# Mutating a nanobody against a Dabb family protein

The binder covers a patch of a Dabb family protein from Burkholderiaceae where a helix runs into a short loop and then a strand. The helix presents small, aromatic and charged side chains, and the strand offers backbone groups for hydrogen bonding.

Target sequence, possibly one domain of the full protein: MYLHIVMMAFNKEISPSLRTQFEKWFQNTARDCDGVERFDFVDNQSRTSASYSHALVSVFSSKQALDAYRASAAHSKMMAELGYYIKEIAVLDTDLEQHCRL

Starting nanobody (VHH): QVQLVESGGGSVQAGGSLRLSCAASGYISSKAVMAWFRQAPGKGDERVAVINRSDSDANYADSVKGRFTISQDNAKNTVYLQMNSLKPEDTALYYCASYELLPNGKIEHNWGQGTQVTVSS

A model of the two together, with the target as the first chain:
Amino acid sequence: MYLHIVMMAFNKEISPSLRTQFEKWFQNTARDCDGVERFDFVDNQSRTSASYSHALVSVFSSKQALDAYRASAAHSKMMAELGYYIKEIAVLDTDLEQHCRL
Amino acid sequence: QVQLVESGGGSVQAGGSLRLSCAASGYISSKAVMAWFRQAPGKGDERVAVINRSDSDANYADSVKGRFTISQDNAKNTVYLQMNSLKPEDTALYYCASYELLPNGKIEHNWGQGTQVTVSS
Repeated sequence: MYLHIVMMAFNKEISPSLRTQFEKWFQNTARDCDGVERFDFVDNQSRTSASYSHALVSVFSSKQALDAYRASAAHSKMMAELGYYIKEIAVLDTDLEQHCRL
Repeated sequence: QVQLVESGGGSVQAGGSLRLSCAASGYISSKAVMAWFRQAPGKGDERVAVINRSDSDANYADSVKGRFTISQDNAKNTVYLQMNSLKPEDTALYYCASYELLPNGKIEHNWGQGTQVTVSS
């Protein structure tokens, strides 16, 4: 299982209607890719989040599945739609079995 | 530093055509996205069309599909918007933008000043 988290800082406030639009774009991207175990667009409720108000929390069956997702036409379309709104991102990619045993 | 300059706006009768140009000065990466936006009086911004510079993949707002075409000429560092079958509701300030995700995680945005399109019935 391979974890892919994208923390997002937006360049404007995200209205409820815009948030729904983002969810549709994320859902369409996940539907078109193999090996997606989890793919959630979530609010960051932390008080110590700097400007990162939202995140994509995703889990892939393998690193190969994540690499295929990143190279996909669906991902390219999503980035073209979302990139207008995003000021910056911070990304965590990690193999859960290799790094975390709790 | 990149500057985006739009041209080709003007007045046209409904059913007519216009071609907008957006010329970029300075460096724009082959990984950048170029887009056309419009702002009608009393309305928010609408992204009309977007193109990936790397592969020319394009997407359109539903309101313009089949009527508008975005294209690029990388040798001239220019992006175009061909607008056909124009309607009065297409009246707006049209402006171009670029954005790219940088290695440091920041997204660099650039905006033009815009060119007015007026469609009369």

Numbering is sequential along each chain and follows no antibody scheme. Every structure and every effect on binding here is computed, not measured.

At the start, the binder's CDR3 pairs with the backbone of target Lys87 and Ile89, while framework Phe37 and Trp111 rest against target Tyr84. Binder Arg47 and Lys106 form salt bridges with target Glu81 and Glu88, respectively. All mutations are in the binder, and each mutant is compared with the parent sequence, meaning the best design up to that point.

## Y99E+I107H

Binding to the target under Y99E+I107H is predicted to be greatly impaired. In the parent's CDR3, Tyr99 hydrogen-bonds to the backbone of target Ala80 and lies against Ala80, Gly83 and Tyr84. Binder Ile107 touches target Ile86 and Lys87 and pairs with the latter's backbone. The mutant cannot be placed reliably. Both mutations make packing side chains more polar, and either could be responsible.

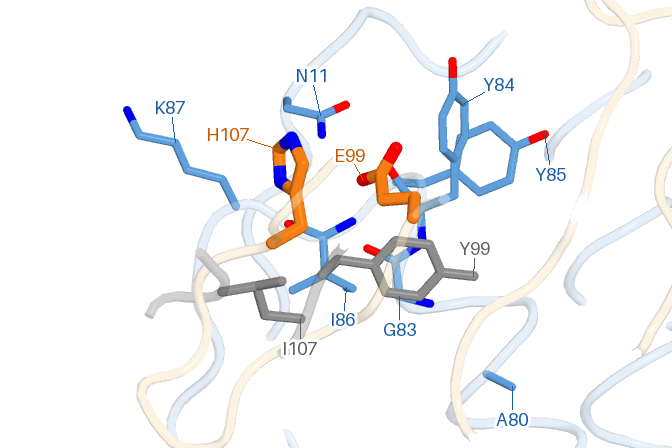
Y99E+I107H near target Ala80, Tyr84, Ile86 and Lys87, with old side chains in gray, new ones in orange and target residues in blue. In every panel, a dashed line is a polar contact in that particular model; only those that persist from model to model count as bonds in the text.

## K106R+I107L

K106R+I107L draws a far worse prediction, and its position on the target is uncertain. Arginine keeps the charge that binder Lys106 offers target Glu88, and leucine is as hydrophobic as Ile107. Charge and hydrophobicity are apparently not enough, so shape may matter in this part of CDR3.

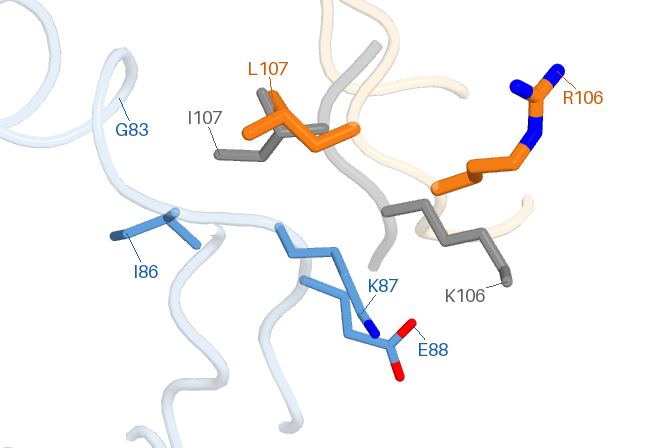
K106R+I107L laid onto the parent's pose, beside target Ile86, Lys87 and Glu88.

## Y99I

The predicted change in binding for Y99I is a large decrease, with no dependable binding geometry. Isoleucine has neither the ring that covers target Gly83 and Tyr84 nor a side-chain donor for the Ala80 backbone. Either loss could explain the result.

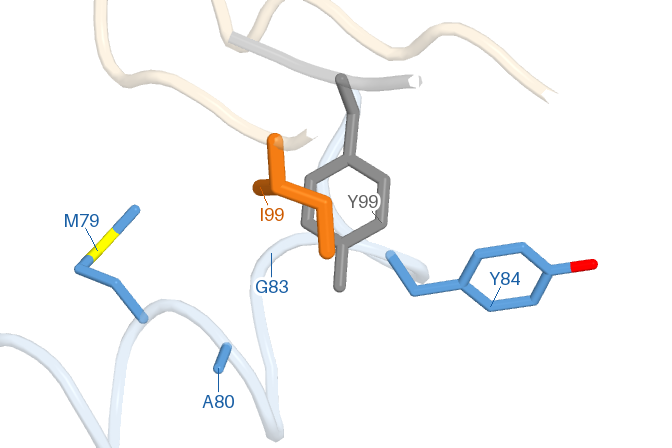
Y99I beside target Ala80, Gly83 and Tyr84.

## Y99W

Binding under Y99W is predicted to improve. Tryptophan keeps the hydrogen bond to the target's Ala80 backbone and the packing against Gly83 and Tyr84, though it no longer packs against Ala80. Binder Arg47 also loses its hydrogen bond to target Ala80 and its packing with Glu81. The contacts alone do not explain the gain, but a broader ring may cover the helix better where glycine leaves it open. Y99W enters the parent sequence.

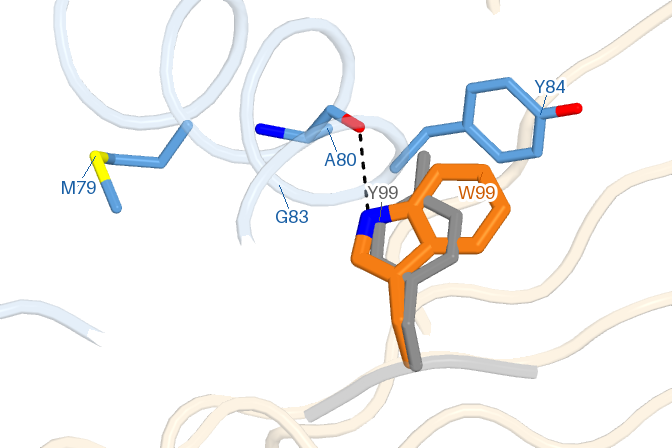
Y99W beside target Met79, Ala80, Gly83 and Tyr84.

## N52L+I107V

For N52L+I107V, the predicted call is better. In CDR2, Asn52 gives up a hydrogen bond to target Ser76, and leucine only grazes Ala80. At binder position 107, valine keeps the backbone pairing with target Lys87, and its packing shifts from Gly83 and Ile86 to Ile86 and Lys87. Like isoleucine, valine branches at the beta carbon, which suits a strand. Neither mutation can be credited alone, and both are carried forward.

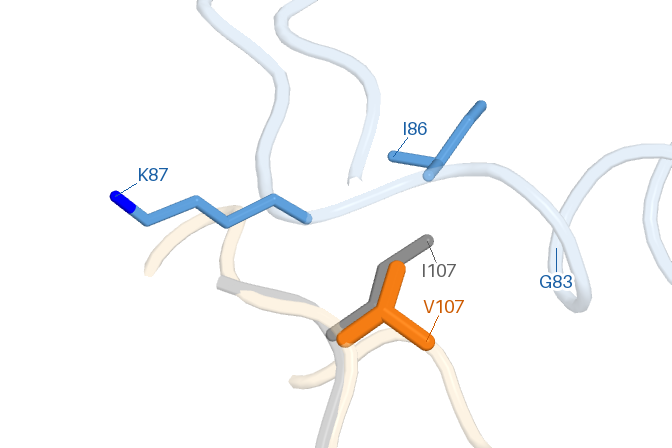
I107V beside target Gly83, Ile86 and Lys87.

## L52Q+L101E

L52Q+L101E brings a large decrease in predicted binding. Binder Gln52 makes fuller contact with target Ala80, Glu101 in CDR3 still touches target Ile89, and binder His109 gains a hydrogen bond to the target's Gly83 backbone. The contacts therefore show no obvious loss. A carboxylate against hydrophobic Ile89 is a plausible cost, though the glutamine may contribute.

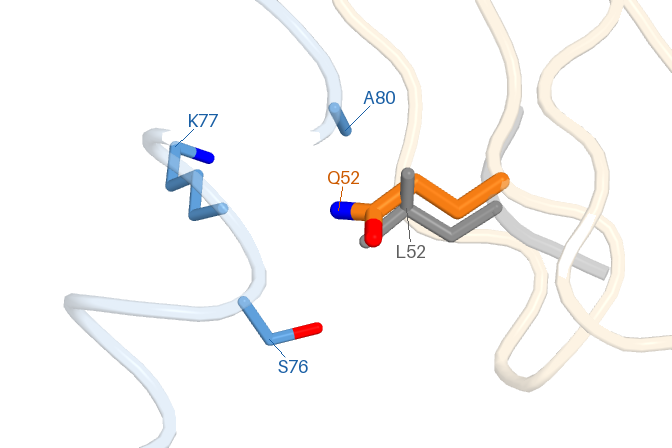
L52Q beside target Ser76, Lys77 and Ala80.

## M34V+N59D

Binding under M34V+N59D is expected to improve. Neither methionine nor valine at CDR1 position 34 keeps steady contact with the target. In CDR2, Asn59 brushes target Glu81, and Asp59 puts a negative charge near that same acid, which ought to be unfavorable. These contacts do not account for the gain, although nearby target Lys77 might compensate. Both mutations join the parent sequence.

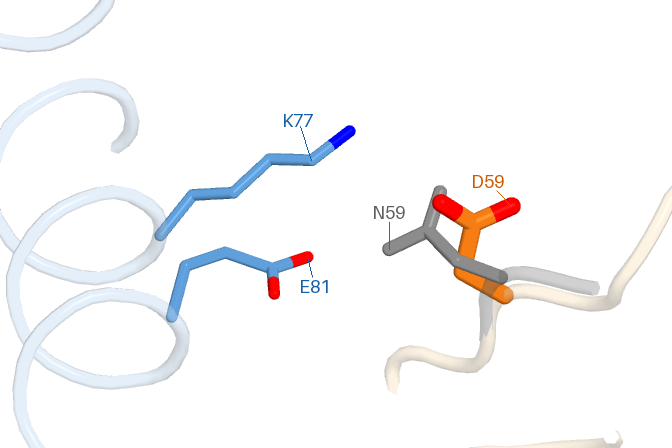
N59D beside target Lys77 and Glu81.

## V33T+V34M

V33T+V34M is predicted to make about no difference. Threonine resembles valine in shape and keeps the contact between CDR1 position 33 and target Ala80. The restored Met34 again has no lasting target contact. Unless their effects cancel, both mutations are tolerated. The parent sequence keeps its valines.

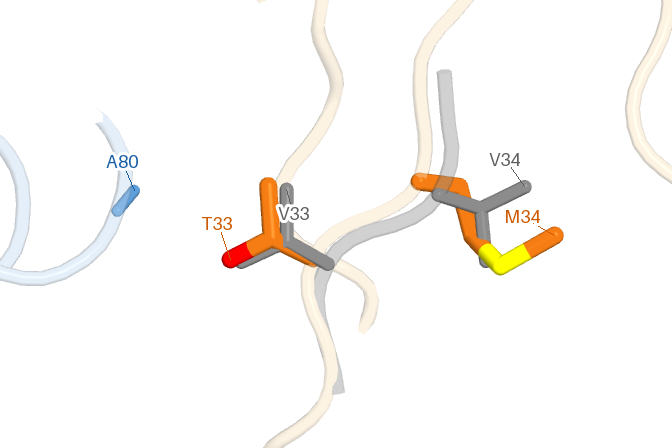
V33T+V34M with target Ala80.

## G105I+K106N

The computed change in binding for G105I+K106N is a large decrease, and the mutant finds no reliable placement. In the parent, Gly105 pairs with the backbone of target Ile89 and Lys106 forms a salt bridge with target Glu88. Asparagine removes the charge, while isoleucine restricts a backbone that may need glycine's freedom. The two effects cannot be separated.

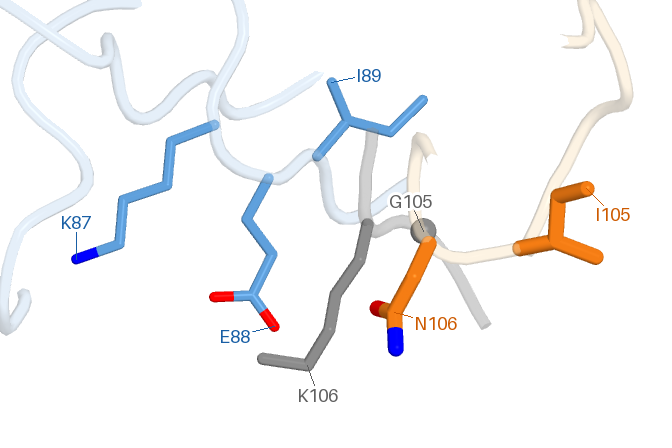
G105I+K106N beside target Lys87, Glu88 and Ile89.

## G105N+V107Q

Binding under G105N+V107Q is predicted to be severely impaired. Both positions keep their backbone pairing, and Asn105 even adds contact with target Glu88 and a further hydrogen bond to the Ile89 backbone. However, binder Leu101 moves off target Ile89 toward Ser76, Met79 and Ala80, and binder His109 loses a hydrogen bond to the target's Ile86 backbone. This suggests that CDR3 rearranges at a cost the new contacts do not repay.

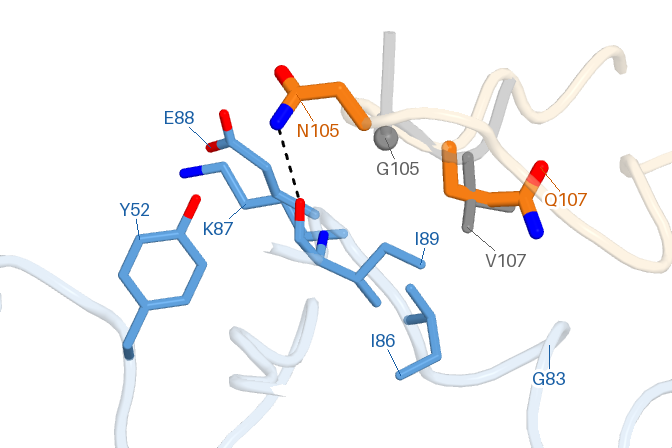
G105N+V107Q beside target Ile86, Lys87, Glu88 and Ile89.

## V107L

For V107L, the predicted call is far worse, with no trustworthy arrangement of the complex. The parent's Val107 fits against target Ile86 and Lys87 while pairing with the strand. Leucine has the same formula as the original isoleucine but branches farther from the backbone, so beta branching probably matters more than size here. This mutation could also account for the K106R+I107L result.

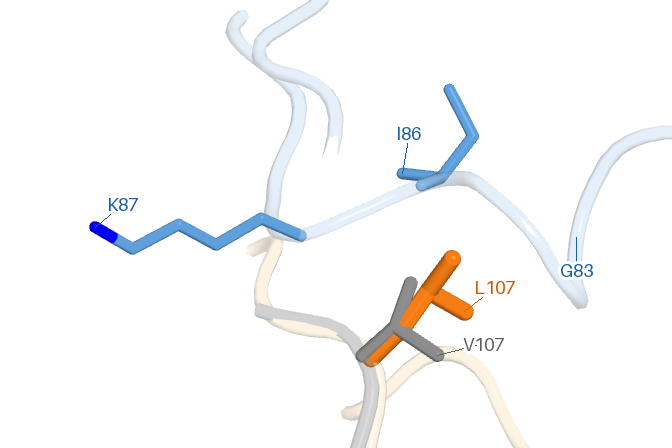
V107L beside target Gly83, Ile86 and Lys87.

## L101K

Predicted binding decreases with L101K. Lysine still reaches target Ile89, presumably through its aliphatic stem, but finds no salt-bridge partner. Taken with the mutant carrying Glu101, this suggests that the site disfavors charge of either sign.

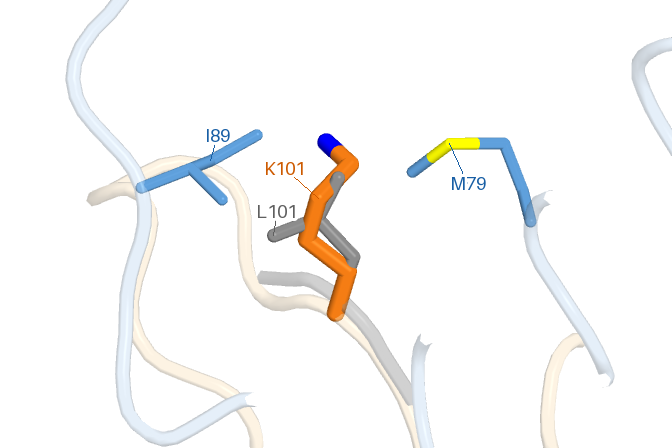
L101K beside target Met79 and Ile89.

## W99V+K106M

Binding under W99V+K106M is expected to be greatly impaired, and the complex cannot be modelled with confidence. Valine removes the ring over target Gly83 and Tyr84 and the donor to Ala80, while methionine removes the charge facing target Glu88. Given Y99I, the valine may be enough to explain the loss.

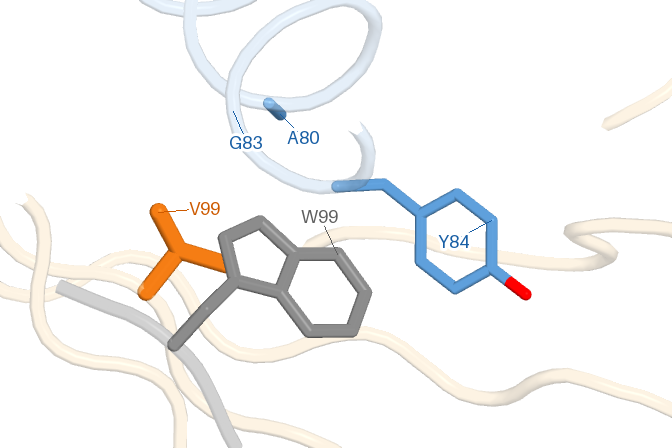
W99V beside target Ala80, Gly83 and Tyr84.

## W99Y+K106I

W99Y+K106I draws a worse prediction. Tyrosine keeps the hydrogen bond to target Ala80 and regains packing there, and binder His109 picks up a hydrogen bond to the target's Gly83 backbone. Binder Ile106 touches target Glu88 but cannot form the salt bridge. Since tyrosine has already fared less well than tryptophan, the cost of losing the lysine is unclear.

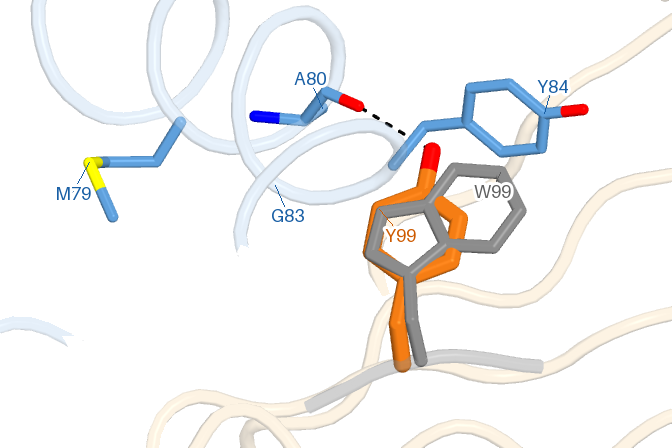
W99Y beside target Met79, Ala80, Gly83 and Tyr84.

## K106P

The predicted change in binding for K106P is a large decrease, leaving the binder's placement in doubt. Proline removes the salt bridge to target Glu88. It also constrains the backbone between binder Gly105 and Val107, which both pair with the target strand, so the damage may go beyond the lost charge.

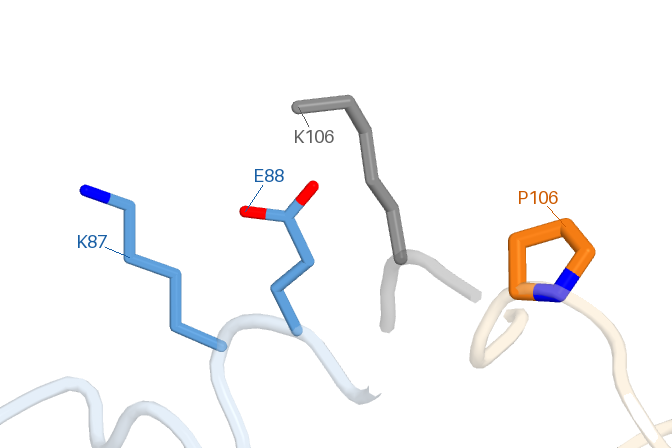
K106P beside target Lys87 and Glu88.

## D59E+G105V

Binding under D59E+G105V is predicted to be strongly impaired, and no convincing complex emerges. Glutamate lengthens the acidic side chain near target Glu81, and valine adds bulk where binder Gly105 pairs with target Ile89. Every mutant that replaces this glycine so far fares badly, but each also carries another mutation.

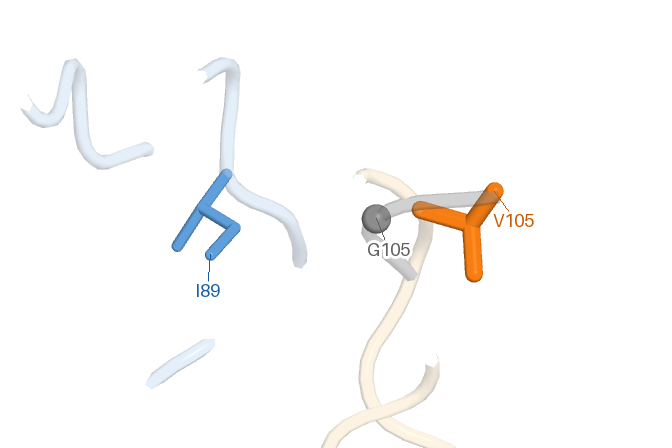
G105V beside target Ile89.

## W99F

For W99F, the predicted call is far worse. Phenylalanine lies against target Ala80, Gly83 and Tyr84, just as tyrosine does, but cannot donate a hydrogen bond to the Ala80 backbone. This is the clearest sign that position 99 needs a donor as well as a ring.

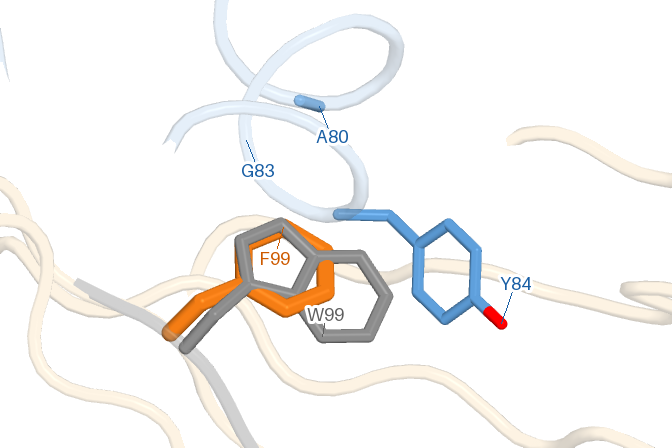
W99F beside target Ala80, Gly83 and Tyr84.

## L52V

Predicted binding is essentially unchanged by L52V. In the current parent, Leu52 rests against target Ala80, whereas the shorter valine only just reaches it. That contact seems to contribute little, and the parent sequence keeps leucine.

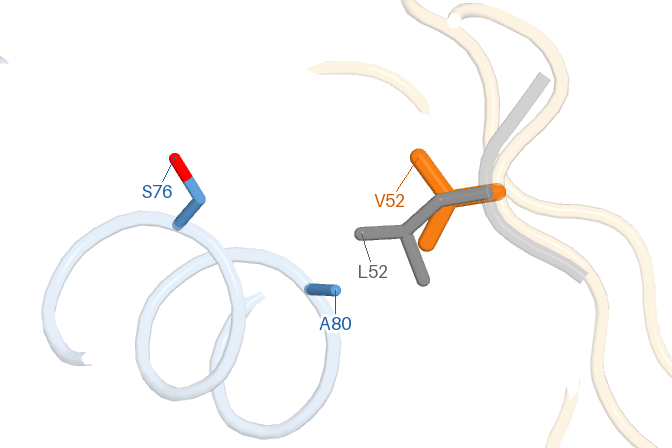
L52V beside target Ser76 and Ala80.

## L101F

Binding under L101F is predicted to improve. Leucine touches only target Ile89, while phenylalanine also reaches Met79, Gly83 and Ile86. The larger ring appears to fill a hydrophobic site between helix and strand, consistent with the poorer results for charged residues here. L101F is carried forward.

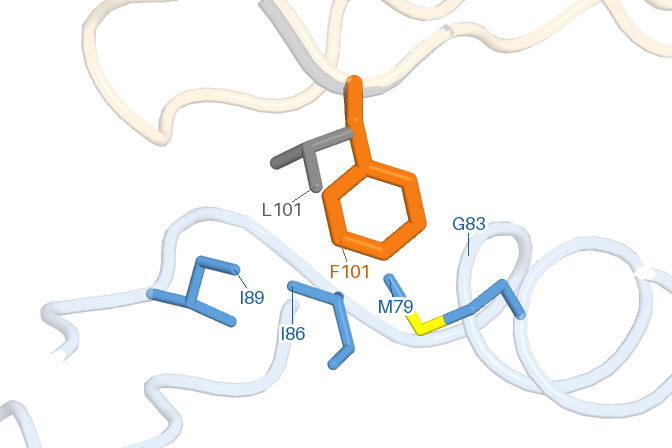
L101F beside target Met79, Gly83, Ile86 and Ile89.

## The design with M34V+N52L+N59D+Y99W+L101F+I107V

The best design overall is predicted to bind far better than the starting nanobody, and its interface is modelled with confidence.

Final sequence: QVQLVESGGGSVQAGGSLRLSCAASGYISSKAVVAWFRQAPGKGDERVAVILRSDSDADYADSVKGRFTISQDNAKNTVYLQMNSLKPEDTALYYCASWEFLPNGKVEHNWGQGTQVTVSS

In this model, binder Asp59 forms a salt bridge with target Lys77 while staying close to Glu81. Binder Lys106 touches target Glu88 without the earlier salt bridge.

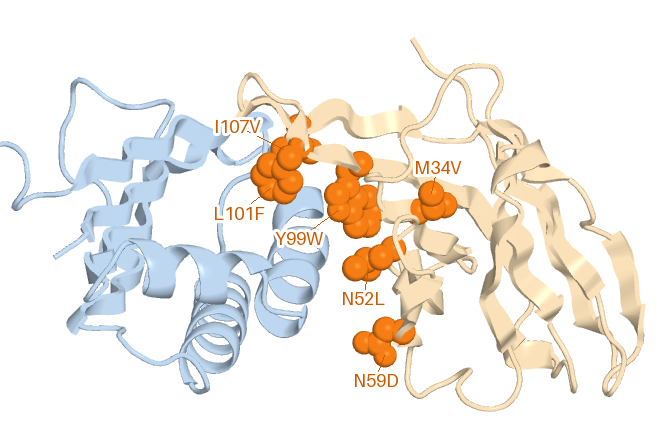
The whole final complex, with the target in pale blue, the binder in pale orange and side chains that differ from the start as orange spheres.

## What the target wants from a binder

The predictions favor an interface carried by CDR3. Position 99 needs an aromatic ring over target Gly83 and Tyr84 with a donor for the Ala80 backbone, and tryptophan does better than tyrosine. Position 101 does best with a large hydrophobic side chain, phenylalanine, among target Met79, Ile86 and Ile89. Positions 105 and 107 pair with the target strand, favoring glycine at 105, although no single mutant tests it, and beta-branched valine or isoleucine at 107. Lysine remains the best-supported choice at 106.

Binder Phe37, His109 and Trp111 surround target Tyr84, and binder Arg47 pairs with target Glu81, but none of these is tested by mutation. Binder positions 33, 34 and 52 appear to accept modest changes, and the benefit of Asp59 is not isolated.

The predictions argue against phenylalanine or aliphatic residues at 99, charge at 101, proline at 106 and leucine at 107. They also advise caution with any side chain at 105, even one that adds hydrogen bonds.